The site's only acidic residue was an aspartate, set on a helix among arginines, with loops nearby exposing backbone and a proline. The target was a putative Se/S carrier protein-like domain-containing protein from Eubacteriales, and the binder an antibody Fv. All structures and effects on binding described here came from computation, not experiment.

Target sequence: MVYLLTAFRSRAHTLRFYDLLRSYKVNCRVVNTPKEAKVGCGISVKCGPEASGYVNLSLLKTGFPTFIGVFKVTEEGGKKNFLKIF

Starting antibody: VH: QVQLVQSGAEVRKPGASVTVSCKTSGYTFTDSAIVWVRQAPGQGLEWMGVIDPKDGRTYFAQKFKGRVTLTRDTSTSTVFMELSSLRSDDTAIYYCAREYSDDSDDNYYDALDFWGQGTLVTVSS VL: DIVMTQSPLSLPVTPGEAASISCRSSQSLLTTRGNIYLDWYLQKPGQSPQLLIYLDSNRYTGVPHRFSGSGSGTEFTLKISRVEAEDVGVYYCMQDLDQRTFGQGTKVEIK

In silico complex, binder last:
């Protein structure tokens, strides 16, 4: 299973980013940030890899300076691998 | 009490560059982003960009990409805005403003709650 | 780009009267979570802008209760129930969903 996580230091910026993605009709949700991502406590926006274009567009349009990164998460046999792609 | 104090008025010729400073006090400098907004004479407000003073990350409105640079000095709690390749239509009052974000509960907001006094930049030949 | 359009651009008022300022967005600012990303600022003569209302209807700390905001997805109103002399200035709406864009401003002045 492969998905994207977009993380910000600010909870408010995470929720606003989610709101913008939803305005583009992207299938996404807010999740607790997995501890394995090592980006601190908080929430992130989870979406499928097919949404990467809208994720990039939304990052450009919001310009939230608390942006940490976009992580490609690969899950096999209950183990998760995190790759920071942006 | 939160305060943003900007540097004084500047006069430049077309093609030159200008730097405006914004010194902050009354809060932890790295806790809030600093936004830049300008206002041409007799005109409305125009958003230019933002800097996170914690790590220096910046984002700019498309209109200003390539001409504006935002930097900070954490030791003096100061943000600097440099606008290059000046044109006469860059004549404006330039404001810095603090972006406050409430991350403490379910009542989120971020807004420009404190503003500097403004810096007039005049570009004339 | 989300375009913000204000009306009227000039609003002469008599002190004690109500005033109403409209703002319209080219795209909905109401999200599926129910947030409305619309703020109001006042710029008094010779001063920097000051925050009045955030997220459509919330008064910022210290803002008098005579100011109220309301709106739908694309149409927004700032009301001043009883205008006072200190309320003169230019009022701006700003959307904060997709970048930040301001309306042209509404100048409120005593007639």

HC and LC mark the antibody's heavy and light chains, and residues without either label belong to the target. Numbering runs sequentially along each chain. Each mutant was built on the working design, the best one so far, and compared with it.

## Aromatic and aliphatic side chains

Under HC K54→Y/S101→L, the interface was predicted to become far stronger. In CDR-H2, HC K54 had put a positive charge near target R9, whereas tyrosine packed against that arginine. In CDR-H3, HC S101 had only grazed H13, while leucine rested against both S10 and H13. Relieved repulsion and fuller packing probably helped, though their shares could not be separated. Both mutations entered the working design.

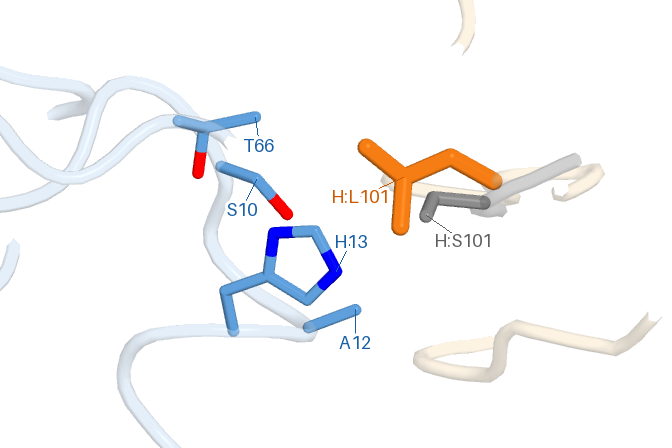
HC S101→L near target S10, A12, H13 and T66, with the old side chain gray, the new one orange and target residues blue. In every panel, a dashed line is a polar contact in that particular model; the text counts only contacts that most of the models share.

## Two acids in CDR-H3

HC E99→H/D103→F had a clear predicted consequence for complex formation: a large loss. HC E99 had hydrogen-bonded to H13, and HC D103 to S10 and the backbone of R11 and A12. Phenylalanine cannot make such bonds, but no reliable pose emerged to show what either replacement did.

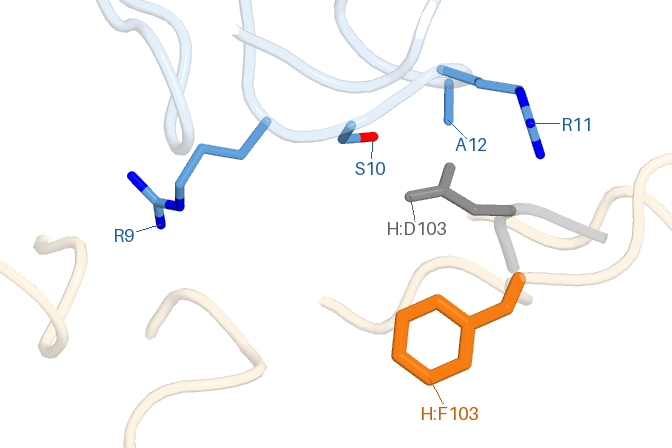
HC D103→F, overlaid on the earlier pose, with target R9, S10, R11 and A12.

## An arginine in CDR-L1

In simulations, the LC R33→Q mutant bound far less favorably than the working design. The arginine had formed a salt bridge with D19 and lain against L15 and Y18. The mutant's pose was uncertain, but shorter, neutral glutamine presumably could not supply that combination of charge and reach.

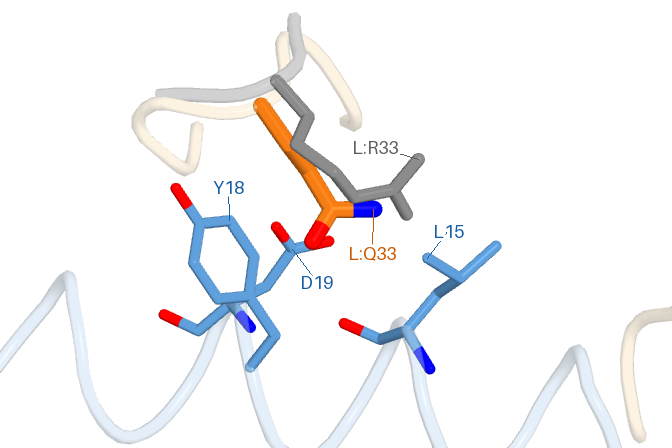
LC R33→Q, overlaid on the earlier pose, with target L15, Y18 and D19.

## Asparagine in CDR-H2

With HC R57→N, the modelled interface became weaker. Arginine had hydrogen-bonded to the backbone of F67, while asparagine merely brushed F64, P65 and F67. It was probably too short to make the bond.

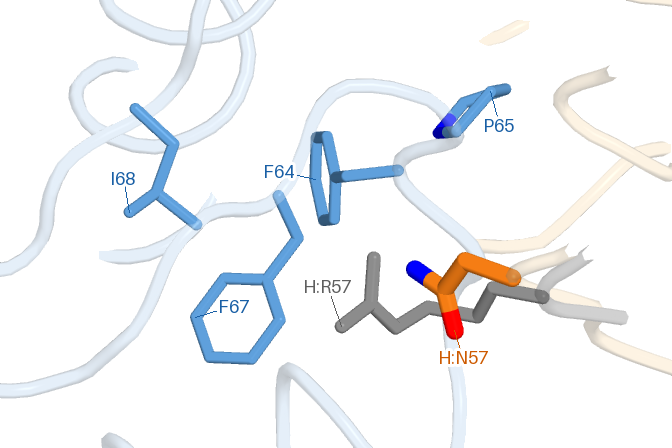
HC R57→N beside target F64, P65, F67 and I68.

## The neighbors of R9

For HC D52→F/Y54→L, the computed consequence was a large loss in binding. HC D52 had formed a salt bridge with R9, and HC Y54 had packed against it. Phenylalanine lay against G63 instead, and leucine scarcely reached P65. Neither engaged R9, which likely explained the decline.

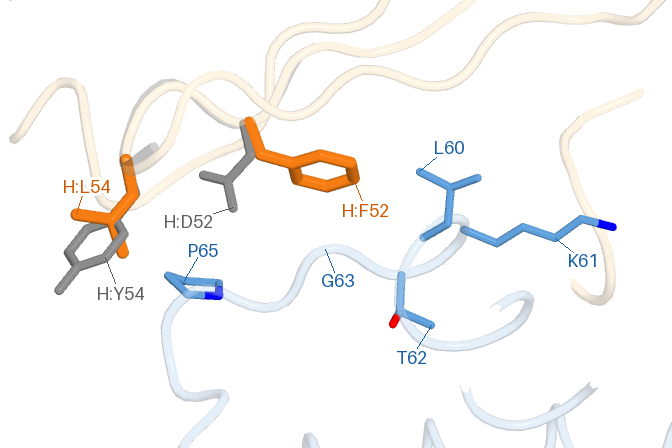
HC D52→F/Y54→L near target L60, K61, T62, G63 and P65, with the old binder overlaid on the new pose.

## Tyrosine to glutamine

The simulated HC Y59→Q mutant bound much less favorably than the working design. This CDR-H2 tyrosine had packed on G63 and F64 and hydrogen-bonded to the F64 backbone. Glutamine found backbone partners at L60 and T62, but these apparently could not replace a broad ring against the loop.

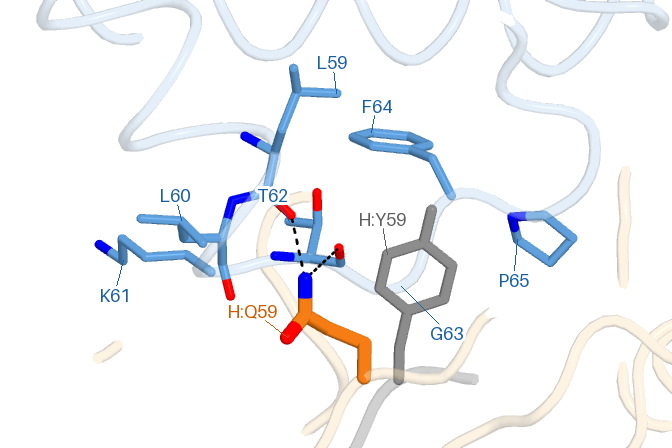
HC Y59→Q along target L59 through P65.

## A small change in each chain

Under HC D103→N/LC Y37→F, the predicted interface became far weaker, with no dependable pose. Asparagine removed the charge beside S10, R11 and A12. In CDR-L1, phenylalanine removed the hydroxyl that had bonded to D19. Both mutations roughly preserved shape, suggesting that polar chemistry mattered at one or both positions.

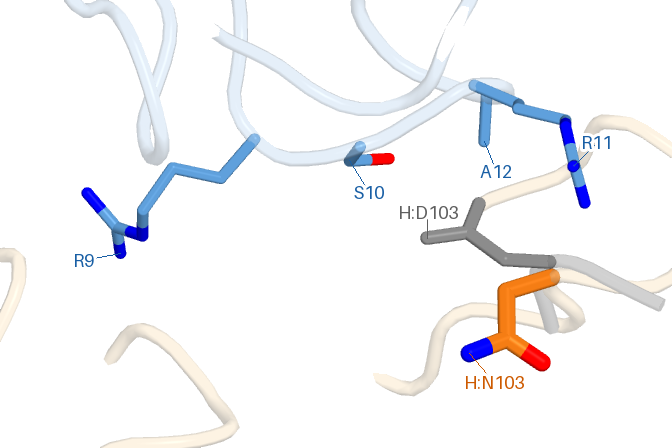
HC D103→N, overlaid on the earlier pose, with target R9, S10, R11 and A12.

## Next to the target's proline

HC V50→Q meant a predicted loss for complex formation. The CDR-H2 valine had packed on P65, whereas glutamine hydrogen-bonded to the G63 backbone. Burying a polar amide may have cost more than that bond returned.

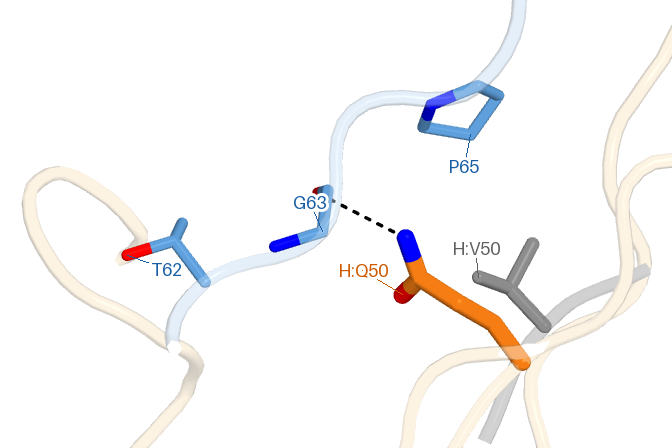
HC V50→Q with target T62, G63 and P65.

## A longer amide

In simulations, HC D103→Q bound far less favorably than the working design. Glutamine only skimmed R9, S10 and R11, giving up the aspartate's hydrogen bonds. This single mutation suggested that a short, negative side chain suited the start of the helix, where backbone NH groups are typically exposed.

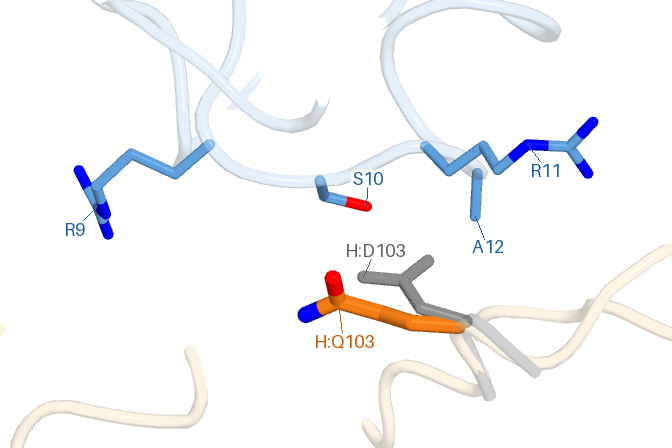
HC D103→Q facing target R9, S10, R11 and A12.

## The neighbors of D19

With LC T31→L/R33→N, the interface was predicted to weaken greatly. Both original CDR-L1 residues had packed on D19, and LC R33 had also paired with its charge. No trustworthy pose was found. Losing the arginine alone had already been costly, so the leucine's effect remained unknown.

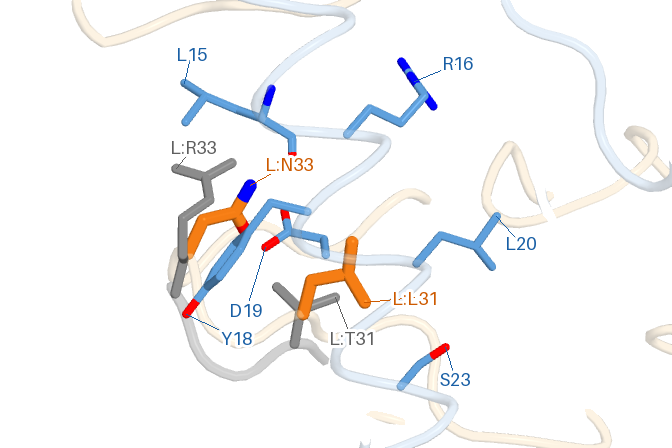
LC T31→L/R33→N, overlaid on the earlier pose, with target L15, R16, Y18, D19, L20 and S23.

## Moving a tyrosine

The computed consequence of HC D55→Y/Y59→N was a large loss in binding. HC D55 had hardly touched R9 in the working design, and its replacement packed on R9 and I68. HC N59 bonded to the T62 backbone and touched G63, but lacked the old ring's contact with F64. The pose shifted, and HC L101 left S10 and H13. Removing HC Y59 plausibly contributed, as it had before.

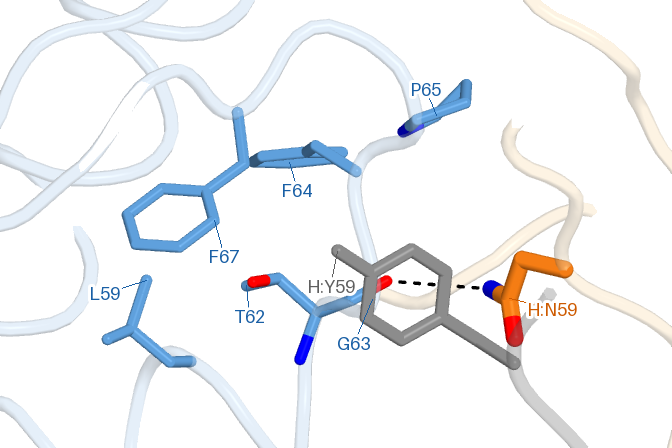
HC Y59→N with target L59, T62, G63, F64, P65 and F67.

## Valine and proline

When simulated, the HC R57→V/D103→P mutant bound much less favorably than the working design and gave no credible pose. Neither new side chain could reproduce the original hydrogen bonds, from HC R57 to F67 and from HC D103 to S10, R11 and A12. Either change could have been responsible.

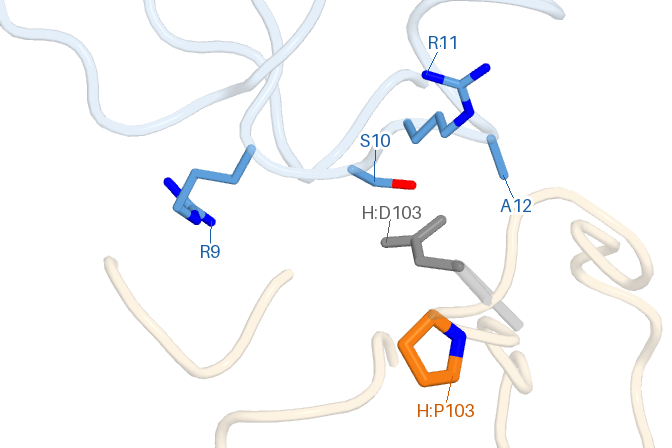
HC D103→P with target R9, S10, R11 and A12.

## Asparagine and glycine

Under HC D52→N/Y54→G, the modelled interface became far weaker. Asparagine packed on P65 in place of the salt bridge to R9, and glycine made no lasting contact where tyrosine had covered that arginine. Releasing R9 again seemed the likely cost.

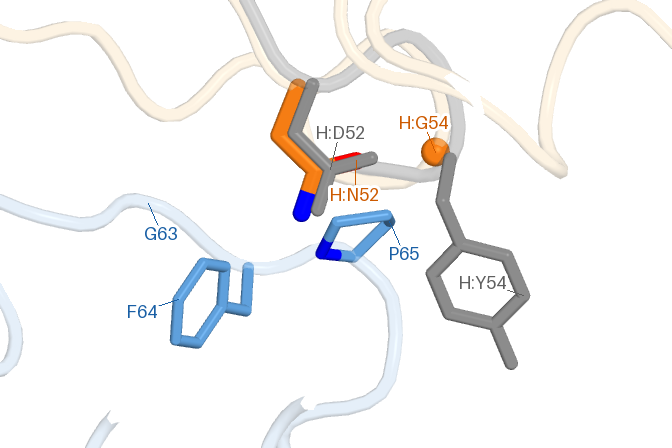
HC D52→N/Y54→G near target G63, F64 and P65, with the old binder overlaid on the new pose.

## Lysine and tyrosine

HC R57→K/E99→Y brought a predicted gain in complex formation. Lysine, also long and positive, kept the bond to the F67 backbone. Tyrosine traded the glutamate's bond to H13 for packing on P65, while HC V50 lost touch with that proline and HC Y59 with F64. Ring-on-proline packing may have helped, although neither mutation was tested alone. Both joined the working design.

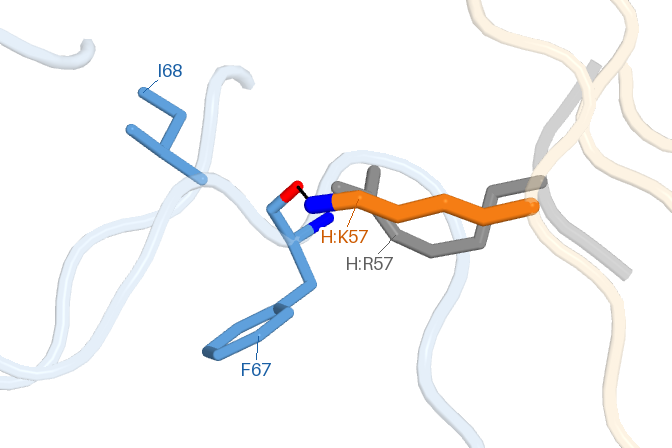
HC R57→K beside target F67 and I68.

## Threonine and arginine

In simulations, HC D52→T/D102→R bound far less favorably than the working design. HC D52 had bonded to R9 and the T66 backbone, while HC D102 in CDR-H3 had no stable target contact. The pose was unresolved, but removing acids and adding a positive charge probably suited this arginine-rich surface poorly.

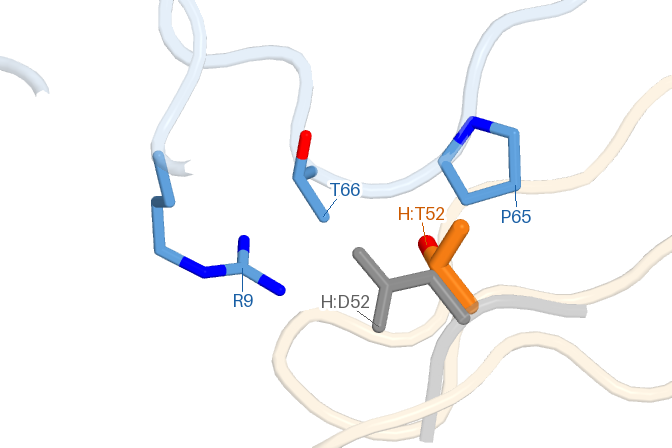
HC D52→T, overlaid on the earlier pose, with target R9, P65 and T66.

## Leucine in CDR-L1

With LC Y37→L, the predicted interface became much weaker. Tyrosine had packed on R16 and D19 and hydrogen-bonded to the latter, but leucine made only glancing contact with D19. LC R33 also lost its packing there, suggesting that the tyrosine helped organize this patch.

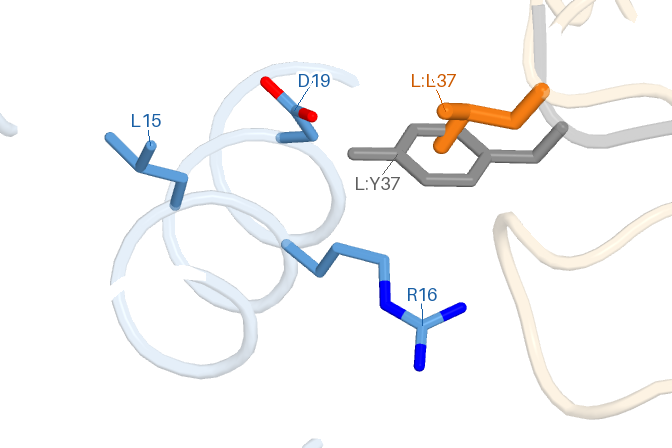
LC Y37→L facing target L15, R16 and D19.

## Proline in CDR-H3

For HC Y108→P, the predicted consequence was a gain in binding. Tyrosine had hydrogen-bonded to R11 and packed on R11, A12 and L15, whereas proline touched only A12. Elsewhere, packing appeared between HC Y59 and F64, HC L101 and S10, and LC D96 and R16. The local contacts did not explain the gain, though proline may have stiffened the loop. The mutation was kept.

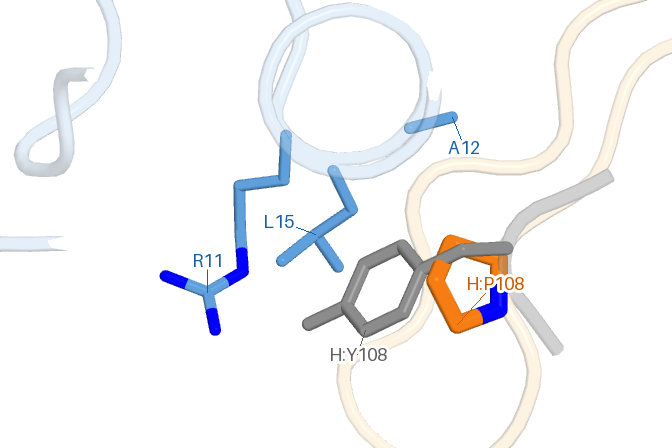
HC Y108→P with target R11, A12 and L15.

## What the predictions favored

The best design carried HC K54→Y/R57→K/E99→Y/S101→L/Y108→P. It was predicted to bind far better than the starting antibody, with a confidently modelled interface.

Final antibody: VH: QVQLVQSGAEVRKPGASVTVSCKTSGYTFTDSAIVWVRQAPGQGLEWMGVIDPYDGKTYFAQKFKGRVTLTRDTSTSTVFMELSSLRSDDTAIYYCARYYLDDSDDNPYDALDFWGQGTLVTVSS VL: DIVMTQSPLSLPVTPGEAASISCRSSQSLLTTRGNIYLDWYLQKPGQSPQLLIYLDSNRYTGVPHRFSGSGSGTEFTLKISRVEAEDVGVYYCMQDLDQRTFGQGTKVEIK

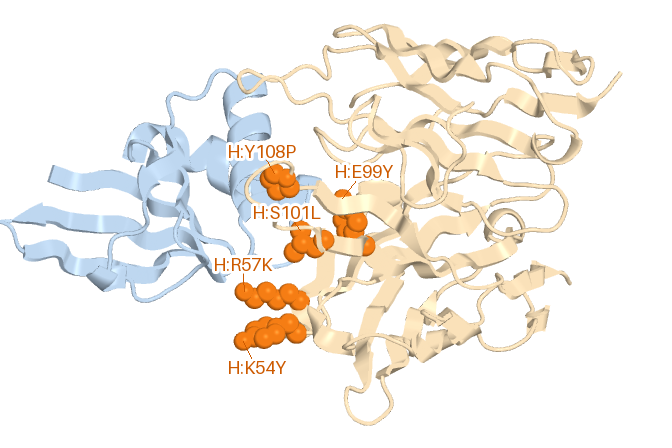
The final complex, with the target pale blue, the binder pale orange and side chains that differ from the start shown as orange spheres.

The predictions favored a short acid at HC 103 against target S10, R11 and A12, and a long cation at LC 33 with a tyrosine at LC 37 around D19. Target R9 was best served by HC D52 and Y54, on evidence from paired mutations. HC D110 and LC D96 formed salt bridges with R16, though neither was varied.

Along the G63 to F67 loop, the models preferred tyrosine at HC 59, valine over glutamine at HC 50, and a long, positive hydrogen-bond donor at HC 57. The best design also placed HC Y99 on P65, HC L101 on S10 and H13, and compact HC P108 on A12. The changes to avoid were neutralizing the charged anchors, crowding R9 with positive charge, and trading well-placed packing for an amide, even one that made new hydrogen bonds.